# Nanobody variants against toxin CcdB

The target is toxin CcdB from Azospirillaceae.

Target sequence: MRHLDVCINPDAAGSPDHPVPYLLVVQGDHVEVATSRVVIPLARLHPGSPVARELTPVVEVAGERLVVMSPLIAGIPVRDIGPAVASLTERHSEIRRAIDVLTGDF

Starting nanobody, numbered sequentially along the chain: QVQLVESGGGLVQPGGSLRLSCAASGFTFSSHGMTWVRQAPGKGPEWIAVIIGNLPFNRTDSTKGRFTISRDNAKNTLYLQMTSLKPEDTALYYCAKNRSAFGRPDYRGPGTQVTVSS

Computed backbone of the complex, before any changes:
């Protein structure tokens, strides 16, 4: 898996209304940690979902609108990350901006 | 050992409110997502809310925004605030520990009964 890969959340499989269908890998490709990856969950967008413009951008994966839930950024075991099904490399500036806002660089 | 003990259920009139509590022990509470699941008579289990970190994800198709999950990590306690209760909300309500921060439930408590009737 690579930086900005959109991976299946295995624990959402078989539950189409689970709130977090995907995990976005935000760990840099040059960071060699074998057992874990830093990810941001991609959550389903609903009417009334809290969206803070730069902090939690909205992206589209497989025709579905999802919120990049940057405040839930976490390192998790590789075994908890499913296969990559898309990439957000063309949205990298928005993802970088969200992380910068999260970490105090406005 | 993991323990989850639910409380706060009972008999309530339609339109009433209840707050369920779940006391957790035997694991690092703040490191796990937590889920409320309910099971009505003759039906399979239905997840109704999950909290990941401090961010709630309340299911809206079956509860219509009437139920809100929250947690207090200092007290190792999970909550479900239920409002505008309806007879179809009658069920056994379970607290569940998720396997990880984003993982699915892997342990649940014995549940607390909620009965909504006139």
């Amino acid at each position: 898996m690579r930086h900005l890969d959109v991976c299946i959340n295995p624990d959402a499989a078989g539950s189409p209304d689970h709130p977090v269908p995907y995990l976005l890998v935000v760990q840099g490709d040059h960071v060699e940690v074998a057992t874990s990856r830093v990810v941001i969950p991609l959550a389903r967008l609903h009417p009334g979902s809290p969206v803070a413009r730069e902090l939690t951008p909205v992206v589209e994966v497989a025709g579905e609108r999802l919120v990049v839930m940057s405040p839930l950024i976490a390192g998790i075991p590789v075994r908890d990350i499913g296969p990559a099904v898309a990439s957000l490399t063309e949205r990298h500036s928005e993802i970088r901006r969200a992380i910068d806002v999260l970490t105090g660089d406005f | 050992q993991v323990q989850l003990v639910e409380s706060g259920g009972g008999l309530v009139q339609p339109g009433g409110s209840l707050r369920l509590s779940c006391a957790a022990s035997g694991f690092t509470f703040s490191s796990h997502g937590m889920t409320w699941v309910r099971q009505a008579p003759g039906k399979g289990p239905e997840w109704i809310a999950v909290i990941i970190g401090n961010l709630p994800f309340n299911r809206t198709d079956s509860t219509k925004g009437r139920f809100t999950i929250s947690r207090d990590n200092a007290k190792n306690t999970l909550y479900l605030q239920m409002t505008s209760l309806k007879p179809e909300d009658t069920a056994l309500y379970y607290c569940a520990k998720n396997r990880s921060a984003f993982g699915r439930p892997d342990y649940r408590g014995p549940g607390t009964q909620v009965t909504v009737s006139s």

Every complex described here is a computed model, and every binding outcome is a prediction rather than a measurement.

## L55K

What happens when lysine replaces Leu55 in the nanobody's CDR2?

Predicted affinity is essentially unchanged, and the starting design remains the current lead. Both side chains rest against target Met69 and Leu72, so lysine's hydrocarbon stem can probably stand in for leucine.

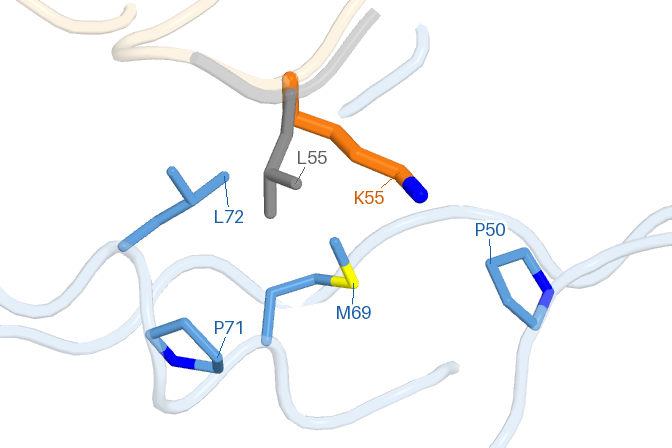
L55K beside target Pro50, Met69, Pro71 and Leu72, with the old side chain gray, the new one orange and target residues blue. Throughout, dashed lines are the polar contacts of just the one model drawn; the text goes by what most predictions agree on, which may be fewer bonds.

## R59S

How does shortening CDR2 Arg59 to serine affect binding?

The variant is expected to bind about as well as the current lead, which keeps Arg59. Arginine forms a salt bridge with target Asp17, while serine makes no lasting contact, suggesting that this bridge contributes little.

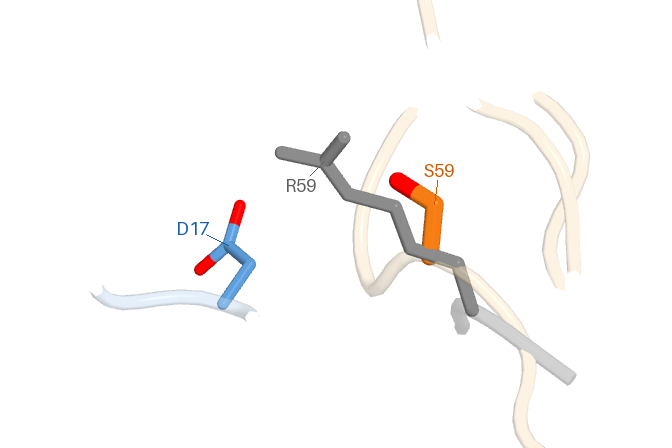
R59S with target Asp17.

## G53V

What follows from putting valine in place of CDR2 Gly53?

This mutation is expected to reduce affinity and is dropped. Glycine only grazes target Leu72, and the valine variant cannot be placed reliably on the target. The loop may need glycine's small size or backbone freedom.

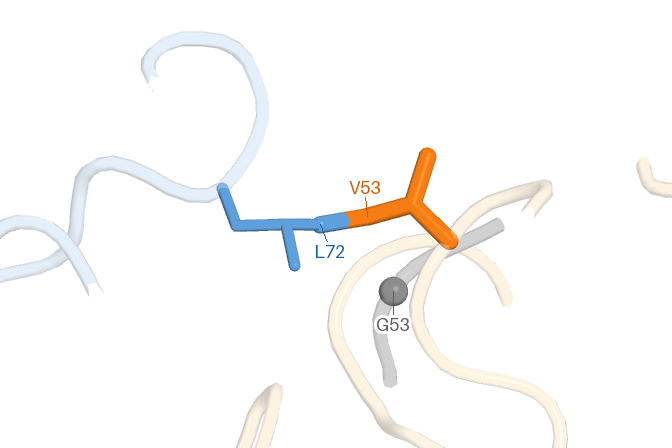
G53V with target Leu72.

## F102P

How does the nanobody fare with proline instead of Phe102 in CDR3?

It is expected to be a far weaker binder, so Phe102 stays. The aromatic ring lies against a hydrophobic patch formed by Leu23, Val39, Pro41, Ala74 and Ile76 on the target's strands. With proline, no dependable binding arrangement emerges. Proline probably covers too little of the patch and may also distort the loop.

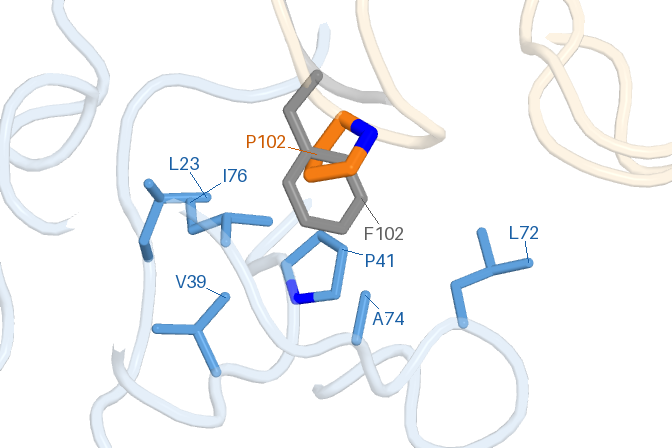
F102P among target Leu23, Val39, Pro41, Leu72, Ala74 and Ile76.

## N58P

What does proline do in place of CDR2 Asn58?

It is expected to enhance affinity, and this variant becomes the current lead. Neither residue consistently touches the target, so contacts do not explain the gain. Proline's restricted backbone may hold CDR2 in a useful shape.

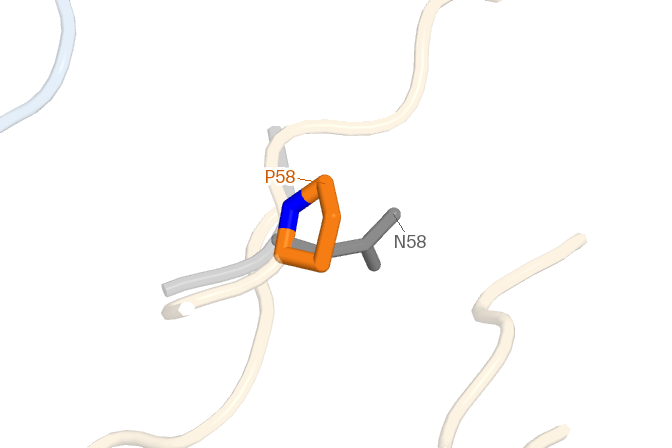
N58P, with no target residue close enough to draw.

## G103R

What is the effect of exchanging CDR3 Gly103 for arginine?

Little change in affinity is expected, and glycine is kept. Glycine brushes target Asp11 and His18, whereas arginine forms salt bridges with target Asp11 and Asp80. However, binder Arg99 loses its own bridge to Asp11, binder Phe102 loses a backbone hydrogen bond to target Asn9, and packing elsewhere rearranges. The gains and losses may cancel.

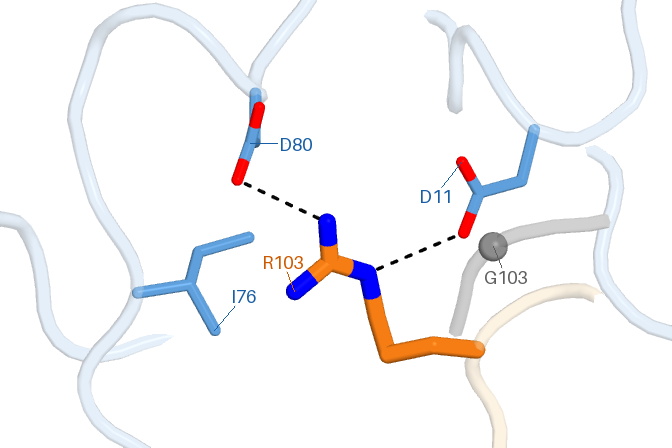
G103R with target Asp11, Ile76 and Asp80.

## R99N

How does asparagine compare with Arg99 in CDR3?

The two are predicted to bind similarly, so the current lead stands. Arginine lies against target Asp11 and forms salt bridges with it and Asp80. Asparagine offers a hydrogen bond to Asp11 instead, suggesting that positive charge is not essential here.

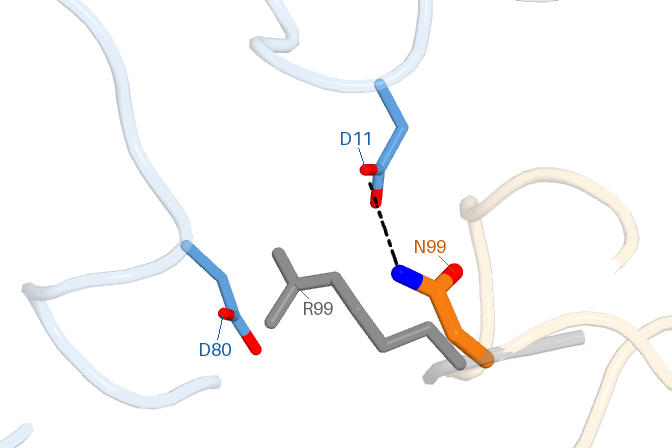
R99N with target Asp11 and Asp80.

## L55I

What comes of swapping CDR2 Leu55 for its isomer, isoleucine?

The variant is expected to be a stronger binder and becomes the current lead, carrying L55I+N58P. In the preceding lead, leucine contacts only target Leu72, while isoleucine also reaches Met69. Its branching may fit this hydrophobic surface better, since lysine touches the same residues without benefit.

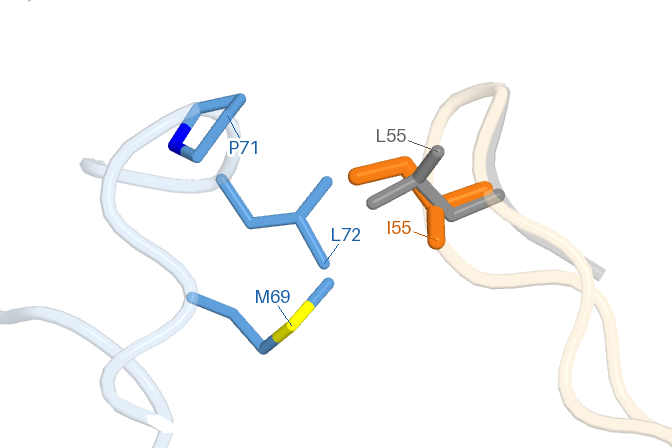
L55I beside target Met69, Pro71 and Leu72.

## R99H

What happens when histidine takes over from CDR3 Arg99?

Reduced affinity is expected, and arginine stays. The salt bridges to target Asp11 and Asp80 give way to a hydrogen bond with Asp11. Asparagine makes the same trade in an earlier lead at no evident cost, so these contacts alone do not explain the decline.

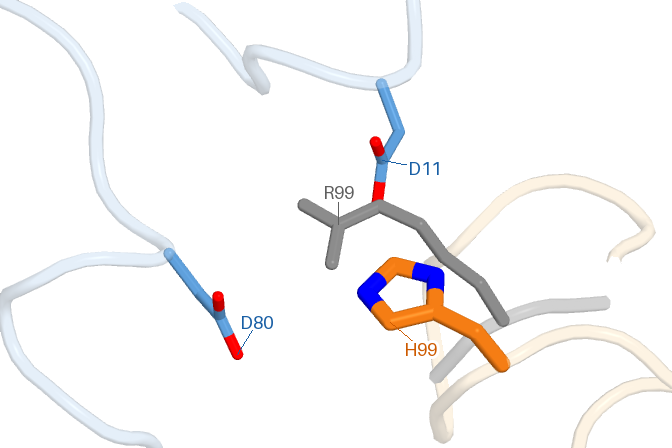
R99H with target Asp11 and Asp80.

## P58L

How does binding respond when CDR2 Pro58 becomes leucine?

A weaker binder is expected, so proline is retained. Either residue merely skims target His46. As with asparagine at this position, the difference may lie in how proline constrains the backbone.

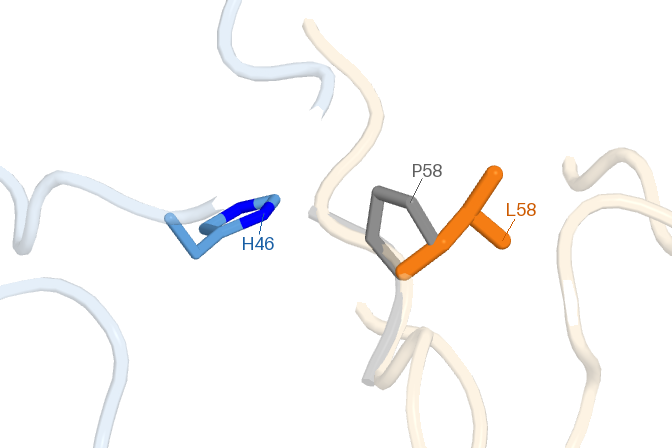
P58L with target His46.

## G103Y

What does tyrosine do in place of CDR3 Gly103?

It is expected to reduce affinity sharply and is not kept. Where glycine lightly touches target Asp11 and His18, tyrosine presses against Asp11. Binder Arg99 loses its packing there, and binder Phe102 loses its backbone hydrogen bond to target Asn9. Arginine at position 103 also costs that bond, but may compensate through salt bridges that tyrosine cannot form.

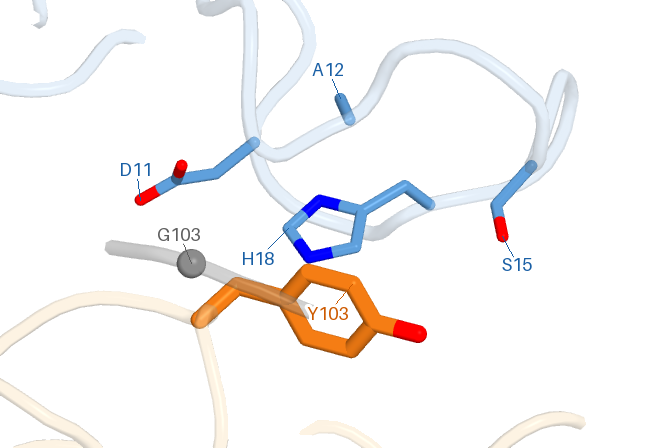
G103Y among target Asp11, Ala12, Ser15 and His18.

## I52Y

What does tyrosine do in place of CDR2 Ile52?

It is expected to enhance affinity greatly, making I52Y+L55I+N58P the current lead. Isoleucine leans on target Leu72, whereas tyrosine sits against target Val20 and hydrogen bonds to Asn9 and Asp11. A ring tipped with a hydroxyl seems well suited to this partly polar surface.

The nanobody also shifts on the target. Its framework Trp47 leaves target Asp17 for His18 and Pro19 and a hydrogen bond to Ser15, while its Val50 loses contact with Pro19. This repositioning may contribute to the gain.

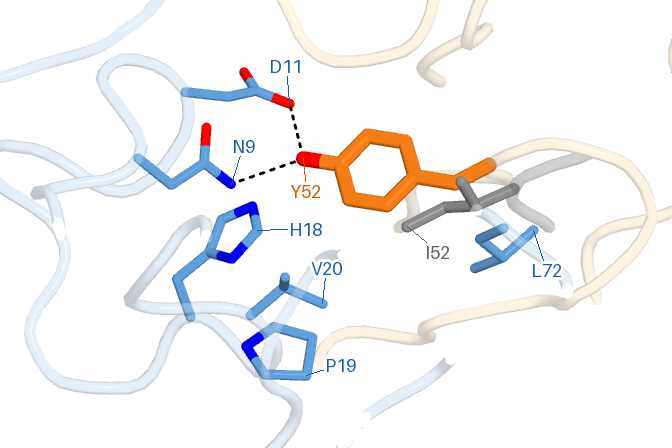
I52Y among target Asn9, Asp11, His18, Pro19, Val20 and Leu72.

## S100Y

What results from enlarging CDR3 Ser100 to tyrosine?

The variant is expected to be a much weaker binder and is set aside. Both residues contact target Ile76 and hydrogen bond to Asp80. Despite some new packing elsewhere, binder Tyr52 loses its hydrogen bonds to target Asn9 and Asp11, and binder Ile55 leaves target Leu72. Accommodating the ring probably disturbs the wider interface.

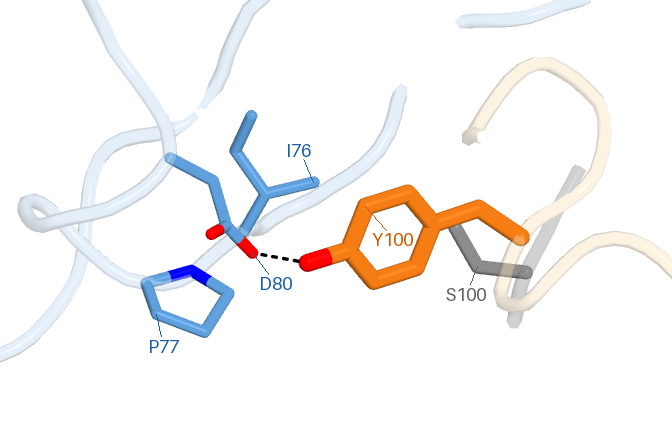
S100Y with target Ile76, Pro77 and Asp80, the old binder overlaid on the new pose.

## S100G

What results from trimming the same serine to glycine?

A large drop in affinity is expected, so Ser100 remains. The contact with target Ile76 and the hydrogen bond to Asp80 both disappear. Serine appears large enough to supply these interactions, yet small enough to leave others undisturbed.

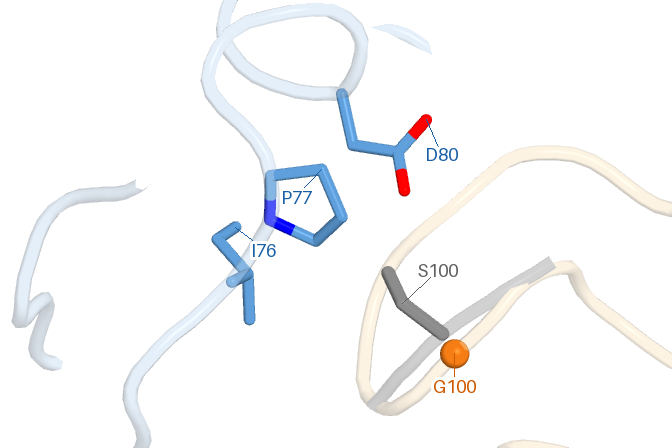
S100G with target Ile76, Pro77 and Asp80.

## R99Y

How does tyrosine compare with CDR3 Arg99?

The mutation is expected to reduce affinity, leaving the current lead in place. Arginine now lies along target Arg79 and Asp80, forming a salt bridge with Asp80 despite the neighboring positive charge. Tyrosine keeps the packing and hydrogen bonds to Arg79, but loses the bridge. That loss may matter in the shifted complex, or rings may fit poorly here, as histidine also suggests.

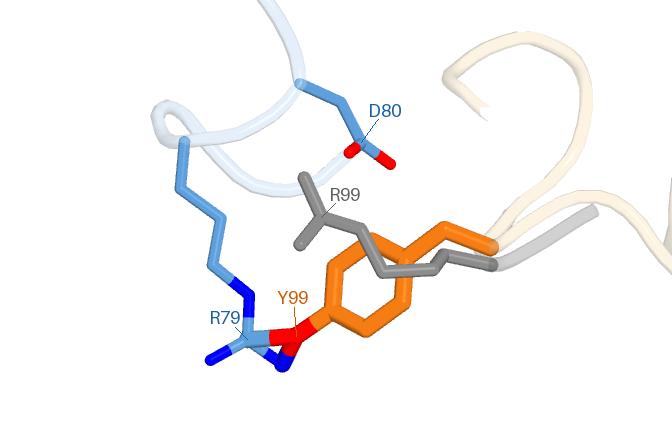
R99Y with target Arg79 and Asp80.

## H32Y

What happens when His32 in CDR1 becomes tyrosine?

Weaker binding is expected, and histidine is kept. Neither residue makes a persistent contact with the target, so the interface offers no direct explanation.

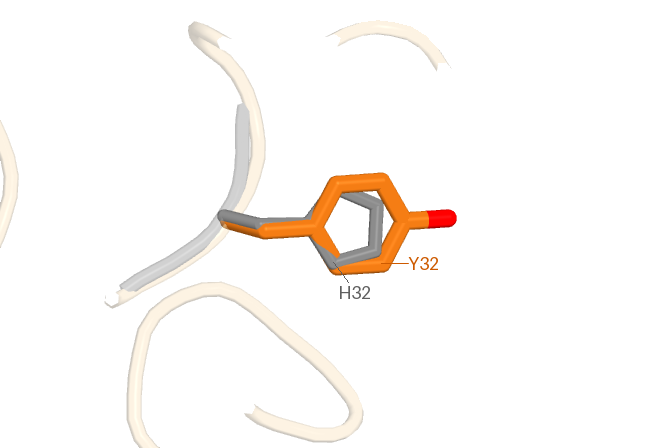
H32Y, with no target residue near enough to show.

## What CcdB wants from a binder

The best design overall carries I52Y+L55I+N58P and is expected to be a far stronger binder than the starting nanobody.

Final sequence: QVQLVESGGGLVQPGGSLRLSCAASGFTFSSHGMTWVRQAPGKGPEWIAVIYGNIPFPRTDSTKGRFTISRDNAKNTLYLQMTSLKPEDTALYYCAKNRSAFGRPDYRGPGTQVTVSS

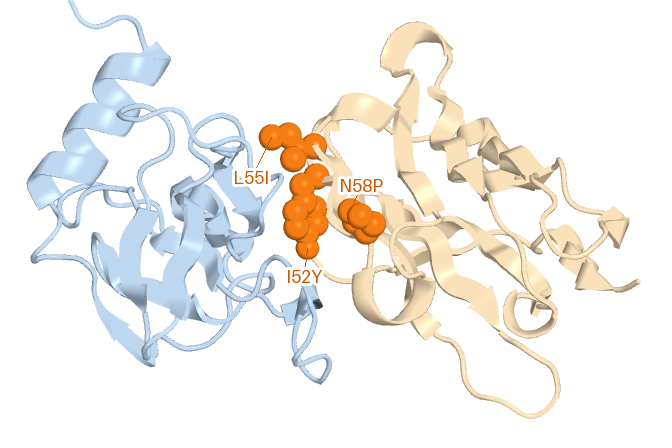
The final complex, with the target pale blue, the binder pale orange and the side chains of I52Y+L55I+N58P as orange spheres.

The predictions favor hydrophobic packing combined with well-placed hydrogen bonds. In CDR3, aromatic Phe102 covers the target's hydrophobic strand surface, while small, polar Ser100 meets target Ile76 and Asp80. Binder Arg99 also pairs with Asp80, although asparagine is tolerated in an earlier lead.

In CDR2, they favor tyrosine at position 52 to reach target Asn9, Asp11 and Val20, branched isoleucine at 55 against target Met69 and Leu72, and proline at 58, probably for loop shape. Binder Trp47 and Phe57 add aromatic packing around target Pro19, though no variant tests their importance.

The predictions argue against proline at binder position 102, valine at 53, leucine at 58, histidine or tyrosine at 99, glycine or tyrosine at 100, and tyrosine at 32 or 103. Salt bridges alone are a poor guide on this surface, since neither removing the one at position 59 nor adding them at 103 appreciably changes predicted affinity.